# Shaping a helical minibinder against a Burkholderiales lipoprotein

The target was a Burkholderiales protein annotated as a transmembrane lipoprotein, or possibly one domain of it.

Target sequence: MKIVKTVFRLAAAALLMAGCAFTSVQPGMSRDQVLASYGKPTRVVPVGSGTRLQYSRQPAGQSVVMVDLDAADKVVAVREVMTLREFLRIEPGKWTREDVEREFGPPARVDGVASWSGDIMTYRWRENNIQDMFFWVYLDAGNRVQRTGQGMEIPGRMHLND

Starting binder, 74 residues: DEKEKEVKKKVKQKMLNYELSMKYLVKQYGKKYVPEAAKPMKKELYNFLKKEGYLEELKEEADEAMEELIKKFQ

Folding the sequences together gives this model.
């Protein structure tokens, strides 16, 4: 009787801990717990006295998660940054490419078009969990942000298989 | 006037965004889808001009810009 009850409680606890480790990173977790849950970050950058772990799914995906650690290596924030609210933080004329990459990670790609003389950083995101979008950061020759833009990945009702 | 100049500036900005989208579409799906992709872009441009009150004033310029875009990718 006691052995069966003990095994049930241990199995239930293990299931709950495994579920938490696979679902989210929470404030107060250590760096080691973040690495165990999310794996190796795409990039690690200093932010103030702390550290930002960047978890990018670009270019294949539409998500970039930032895990900010304080000076004691404890999680203080976890944010999805591929959102319009986050993109609106970009200040044309003030931010550089380096600022954009610190805040959003490496772009999915760097593009150019004949109609623009600088590089264009491209990010993939999803608007309202429905519409696949590009977000563009237009740079000048000195890698300063001049403006931003957005557009649908696949316009309208286009039938790609027909 | 000043409002019309600002609307034209925004149209130029939208045309840059459409060019980037079209470049991606051609790379992923080929040139034969360029006319189909241009339809929703043109609709969006017309809706913008209508909302700003400049559709009749700027329709011909918008049509020319869209045709130039399509030709770039033909």
């Amino acid at each position: 009787m006691k052995i069966v009850k003990t095994v049930f409680r241990l199995a239930a606890a293990a299931l709950l801990m495994a579920g938490c480790a696979f679902t989210s990173v929470q404030p107060g977790m250590s760096r080691d717990q973040v690495l165990a849950s999310y794996g190796k970050p795409t990039r690690v950058v200093p932010v103030g006295s702390g550290t930002r772990l960047q978890y990018s799914r670009q270019p294949a995906g539409q998500s970039v998660v930032m895990v900010d650690l304080d000076a004691a290596d404890k999680v203080v924030a976890v944010r999805e940054v591929m959102t319009l609210r986050e993109f609106l933080r970009i200040e044309p004329g003030k931010w550089t490419r380096e600022d954009v990459e610190r805040e959003f990670g490496p772009p999915a790609r760097v593009d150019g078009v004949a109609s623009w003389s600088g590089d264009i950083m491209t990010y993939r995101w999803r608007e309202n969990n429905i519409q696949d979008m590009f977000f563009w950061v237009y740079l000048d020759a000195g890698n300063r942000v001049q403006r931003t833009g957005q557009g649908m990945e696949i316009p309208g009702r286009m039938h790609l298989n027909d | 006037d000043e409002k019309e100049k600002e609307v034209k500036k925004k149209v130029k900005q939208k045309m840059l965004n459409y060019e980037l989208s079209m470049k991606y579409l051609v790379k992923q799906y080929g040139k034969k889808y360029v006319p189909e992709a241009a339809k929703p872009m043109k609709k969006e441009l017309y809706n913008f001009l209508k909302k700003e009150g400049y559709l009749e004033e700027l329709k011909e310029e918008a049509d020319e810009a869209m045709e130039e875009l399509i030709k770039k990718f033909q």

The target's site combined strands and loops. The strands presented aromatic Phe134, Trp136 and Tyr138, aliphatic Ile120, and charged Arg109, Asp111, Arg124 and Arg147. One loop contributed Val113 and Ser115, and another Ile154, Pro155 and Met158. The binder met this surface mainly through its first helix. Every residue numbered above 100 belongs to the target; all others named here belong to the binder.

All structures and changes in binding were predicted, not measured.

## Round 1: L16F and L20K

The variant carrying L16F and L20K was assessed, and the predicted verdict was strongly detrimental. In helix 1, Leu16 had rested against Ser115, Trp116 and Tyr138, while Leu20 lay among Asp111, Val113, Ile120, Trp136 and Tyr138. The variant could not be placed reliably on the target. Burying lysine's charge in a largely nonpolar patch was a likely cost, although the bulkier Phe16 may have contributed.

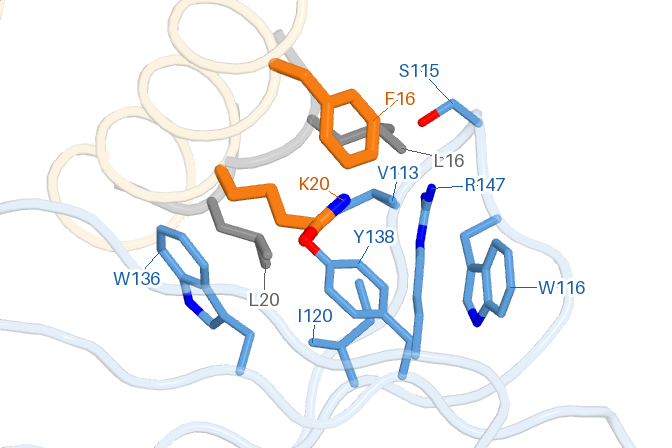
L16F and L20K near target Trp116, Ile120 and Tyr138, with old side chains gray, new ones orange and target residues blue. These views use one predicted model apiece and draw its polar contacts as dashes; the text follows the consensus of the predictions, so the two can differ.

## Round 2: E19P and L25Q

Against the starting design, still the best so far, E19P with L25Q ranked far lower for predicted binding. Glu19 had touched Val113 and hydrogen-bonded to Ser115, and Leu25 had contacted Pro155 and Met158. No dependable complex emerged. Proline lacks a backbone amide hydrogen and may have disrupted helix 1, while glutamine offered a polar group to nonpolar partners.

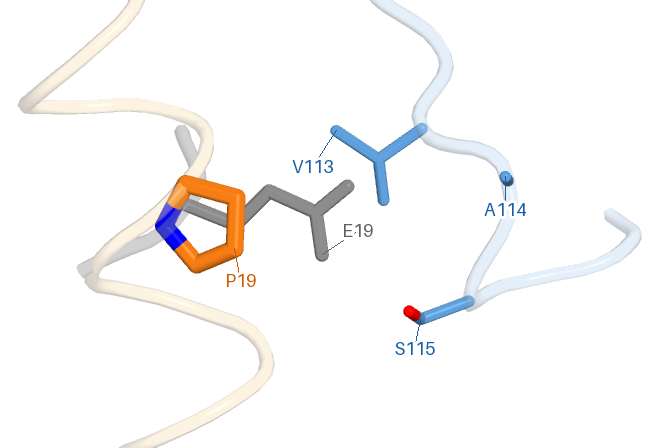
E19P, laid onto the earlier design's pose, beside target Val113, Ala114 and Ser115.

## Round 3: Y24W and K27R

With Y24W and K27R, the binder's affinity was predicted to rise sharply. Tyr24 had contacted Phe134, whereas Trp24 also reached Arg109 and Arg124, plausibly because a broad indole ring suits flat guanidinium groups. Further along helix 1, Lys27 had lacked a consistent partner, but Arg27 formed a salt bridge with Asp111 and lay against Arg109 despite their like charges.

Leu16, Glu19 and Lys72 lost their contacts with Ser115. Both edits were carried forward, and neither could be credited alone.

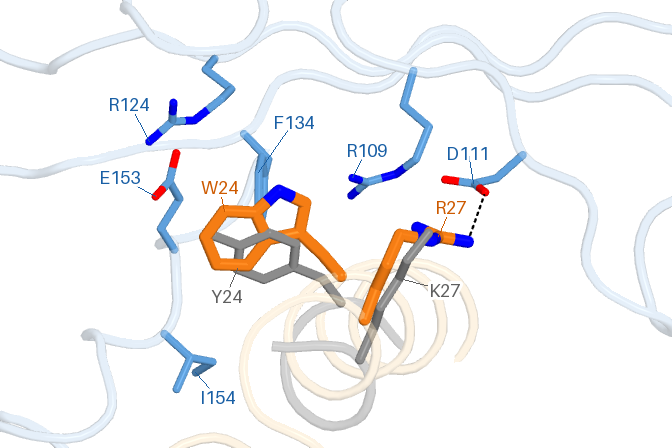
Y24W and K27R with target Arg109, Asp111, Arg124 and Phe134.

## Round 4: P40I

The computed binding call for P40I was a gain. In the best design so far, Pro40 of helix 2 no longer held a lasting contact with the target. Ile40 settled against Ile154, pairing two nonpolar side chains. Removing proline may also have steadied the helix. The edit was kept.

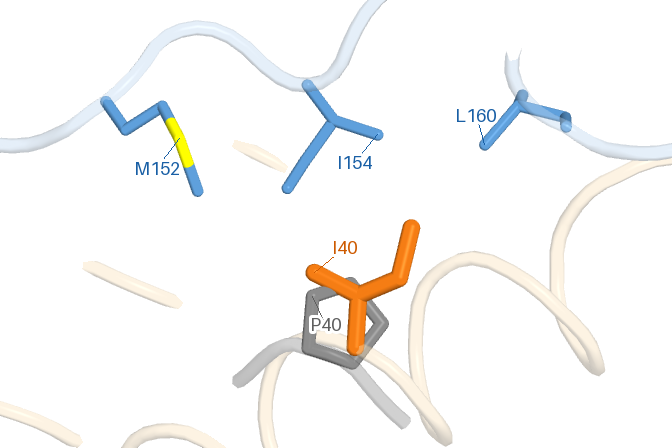
P40I with target Met152, Ile154 and Leu160.

## Round 5: K23W, W24L and M41Y

Put simply, K23W, W24L and M41Y together were predicted to make the binder stick much less tightly. Lys23 had hydrogen-bonded to the Gly112 backbone, but Trp23 only grazed that region. Leu24 contacted Phe134 and Trp136 yet gave up Ala108, Arg109, Thr122 and Arg124. These losses apparently outweighed the fuller contact of Tyr41, in helix 2, with Ile154.

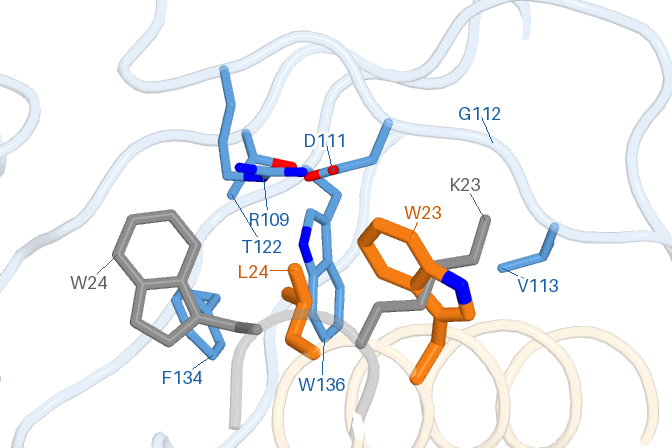
K23W and W24L with target Arg109, Gly112, Phe134 and Trp136.

## Round 6: A37L

On evaluation, A37L was predicted to be detrimental. Ala37 in helix 2 had just brushed Ile154. Leu37 reached Pro155 and Met158, as Ile40 now did too, but Ser21 lost Phe134 and Trp24 lost Thr122. Extra bulk against the loop may have shifted helix 1 on the strands.

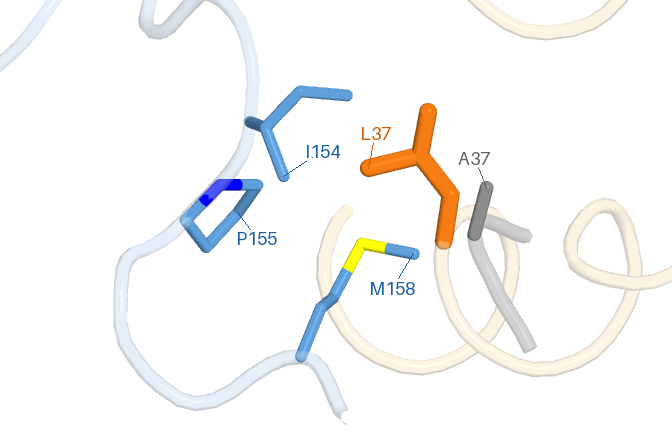
A37L with target Ile154, Pro155 and Met158.

## Round 7: L20Y and Y33R

Compared with the best design so far, from round 4, L20Y with Y33R ranked far lower for modelled binding. Tyr20 hydrogen-bonded to Asp111 and Thr122 but lost leucine's contact with Tyr138, and Trp24 parted from Ala108. In a binder loop, Tyr33 had touched Leu160 and hydrogen-bonded to Asp162; Arg33 instead engaged Met158 and the Gly156 backbone. The new hydrogen bonds may not have repaid the cost of shedding water and accommodating a ring.

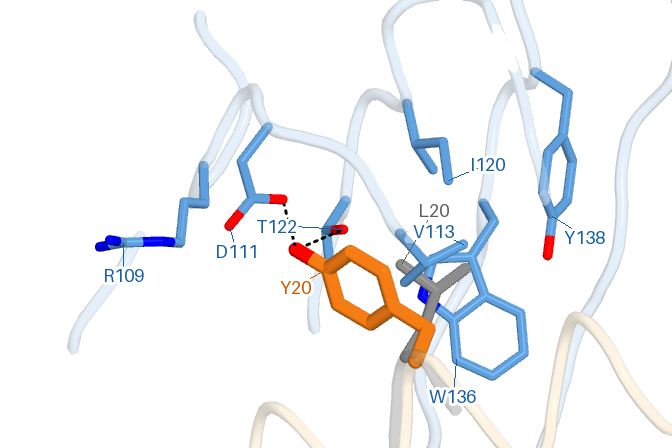
L20Y with target Asp111, Ile120, Thr122 and Tyr138.

## Round 8: L20F

With L20F alone, affinity was expected to fall steeply. Leu20 had nestled among Val113, Ile120, Trp136 and Tyr138, and the variant gave no trustworthy bound arrangement. Phenylalanine is also hydrophobic, so this isolated edit suggested that the pocket selected for size and shape as well.

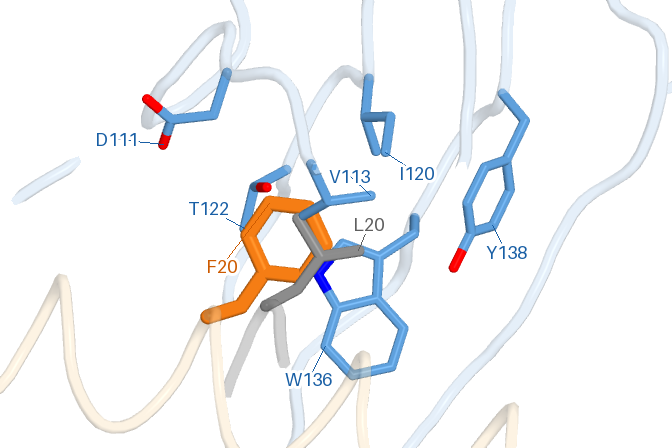
L20F among target Val113, Ile120, Trp136 and Tyr138.

## Round 9: K23L and R27Y

For K23L with R27Y, the binding prediction was a large loss. Leucine could not reproduce the hydrogen bond from Lys23 to the Gly112 backbone, nor tyrosine the salt bridge from Arg27 to Asp111. Either could have mattered, but the variant's placement was too uncertain to reveal new contacts.

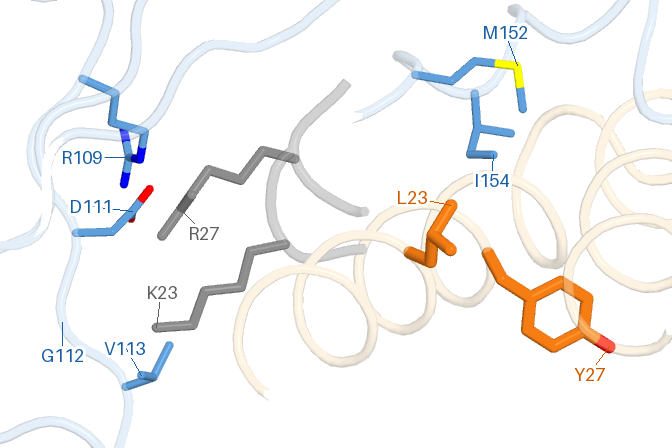
K23L and R27Y, laid onto the earlier design's pose, near target Arg109, Asp111 and Gly112.

## Round 10: L25V

In short, L25V was predicted to leave the binder sticking about as tightly as before. Leu25 in helix 1 had no persistent target partner in the best design so far. Val25 met Ile154, and the Asn17 backbone gained a hydrogen bond to Tyr138, while Trp24 lost Thr122. These changes perhaps cancelled, and the edit was not kept.

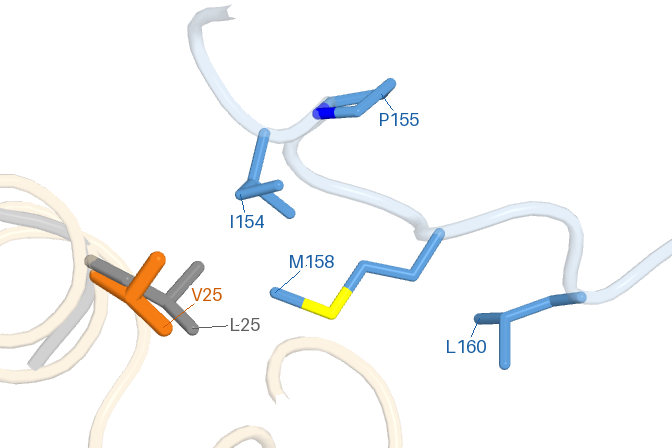
L25V with target Ile154, Pro155 and Met158.

## Round 11: L20R and M41I

The variant with L20R and M41I received a computed verdict of strongly detrimental. No convincing complex was obtained. Met41 had only skimmed Ile154, whereas Leu20 had filled a nonpolar pocket. A long, charged arginine there was the likelier cause, though the edits were not separated.

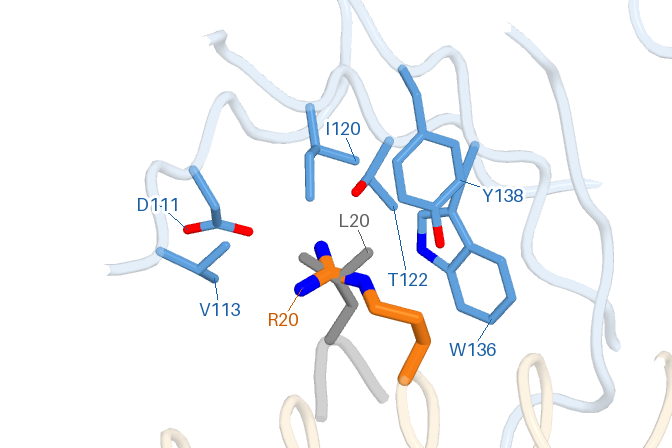
L20R with target Asp111, Val113, Ile120 and Trp136.

## Round 12: Q13E, N17W and Y33F

Benchmarked against the best design so far, the Q13E, N17W and Y33F variant ranked far lower for predicted binding. Asn17 in helix 1 had leaned on Trp136 and hydrogen-bonded to Tyr138, in a space that tryptophan may have overfilled. Phe33 lacked the hydroxyl for bonding to Asp162, and Glu13 added charge where glutamine had hardly reached Arg147. Without a reliable bound structure, the cause stayed open.

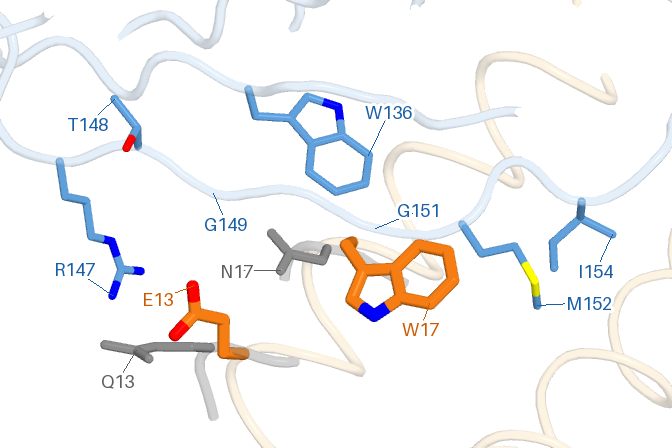
Q13E and N17W with target Trp136, Arg147 and Met152.

## Round 13: L20R and A37I

Carrying L20R and A37I, the binder was expected to lose much of its affinity. Its position on the target could not be resolved. Arginine had again displaced Leu20 from its nonpolar neighbours, strengthening the suspicion against that edit, although enlarging Ala37 near Ile154 could also have hurt.

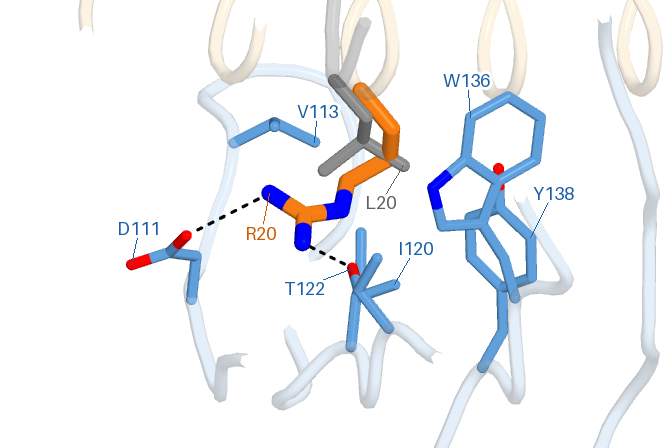
L20R among target Val113, Ile120, Trp136 and Tyr138.

## Round 14: A37F

The modelled binding call for A37F was a loss. Phe37 exchanged alanine's light touch on Ile154 for Pro155 and Met158, and Tyr29 and Ile40 gained contacts on that loop. Meanwhile Ser21 lost Phe134 and Trp24 lost Ala108. As with A37L, more contact with the loop seemed to come at the expense of the strands.

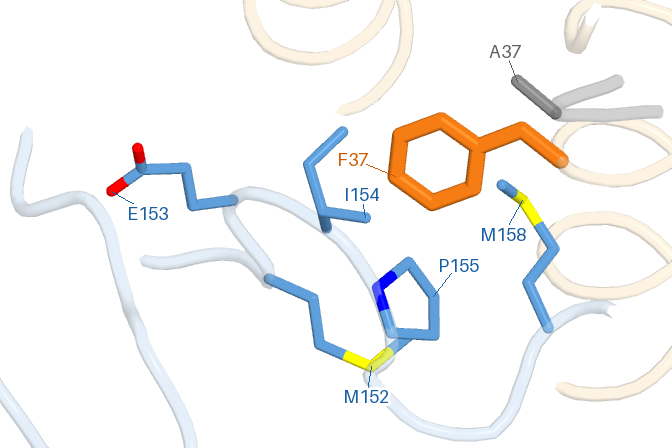
A37F with target Ile154, Pro155 and Met158.

## Round 15: L20Y, W24H and I40T

Simply stated, L20Y, W24H and I40T were predicted to loosen the binder's hold greatly. Tyr20 again bonded to Asp111 and Thr122 while leaving Tyr138. The smaller His24 hydrogen-bonded to Thr122 but no longer reached Arg109 or Arg124, and Thr40 met Pro155 instead of Ile154. Polar contacts seemed a poor exchange for the earlier packing. The round 4 design remained the best so far.

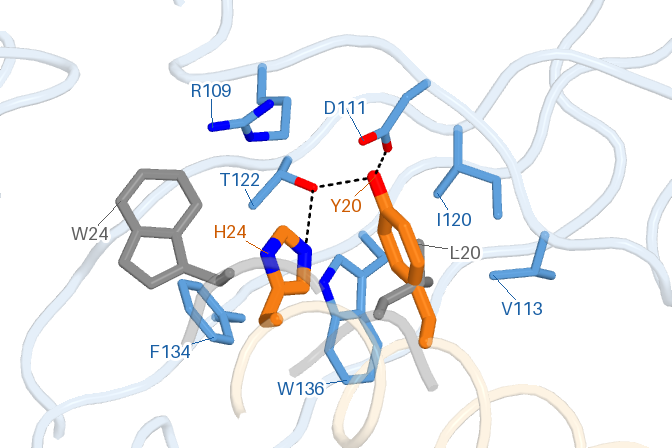
L20Y and W24H with target Asp111, Thr122, Phe134 and Trp136.

## Round 16: Q13F, L16K and Y29I

The Q13F, L16K and Y29I variant was assessed, and the predicted verdict was beneficial. All three edits lay in helix 1. Where Gln13 had scarcely met Arg147, Phe13 rested against both it and Tyr138. Lys16 kept leucine's contact with Tyr138, added Val113, and hydrogen-bonded to the side chain and backbone of Ser115. Its nonpolar stem and polar tip plausibly suited this mixed edge.

Ile29 touched Gly156 as tyrosine had, while Leu20 lost Tyr138 and Trp24 lost Thr122. The edits were kept together, their separate contributions unknown.

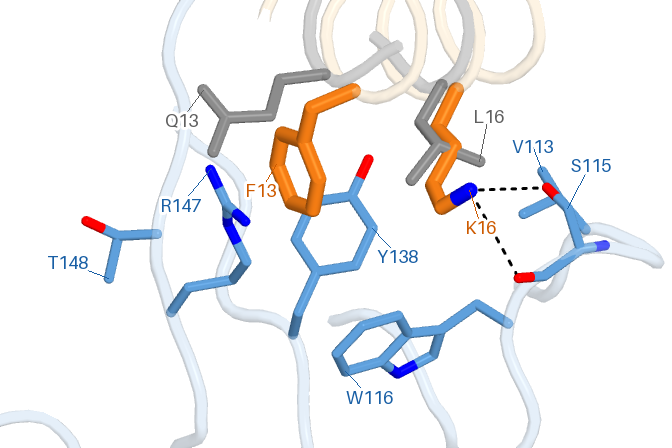
Q13F and L16K with target Val113, Ser115, Tyr138 and Arg147.

## The best design and what the target wants

The best design overall carried Q13F, L16K, Y24W, K27R, Y29I and P40I. It ranked far above the start for predicted binding, with a confidently modelled interface.

Final sequence: DEKEKEVKKKVKFKMKNYELSMKWLVRQIGKKYVPEAAKIMKKELYNFLKKEGYLEELKEEADEAMEELIKKFQ

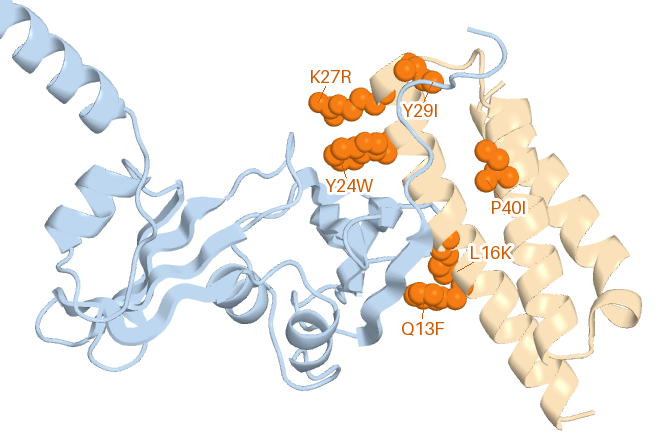
The whole final complex, with the target pale blue, the binder pale orange and side chains that differ from the start as orange spheres.

The predictions favored an interface carried by helix 1, with leucine at position 20 against Val113, Ile120 and Trp136, and tryptophan at 24 spanning Phe134, Arg109 and Arg124. Around these, on the evidence of combined edits, they favored an aromatic ring at 13 and hydrogen-bonding side chains at 16, 17 and 23: lysine toward Ser115, asparagine toward Tyr138 and lysine toward Gly112. Arginine at 27 belonged to this set, although its salt bridge to Asp111 was absent from the final model. On helix 2, they favored a small alanine at 37 and a nonpolar isoleucine at 40, both against Ile154.

The predictions disfavored aromatic or charged residues at 20 and bulk at 37. Less directly, they argued against shrinking Trp24 or placing proline within helix 1. Added contacts were no guarantee of better predicted binding, so each edit had to be weighed against the packing it displaced.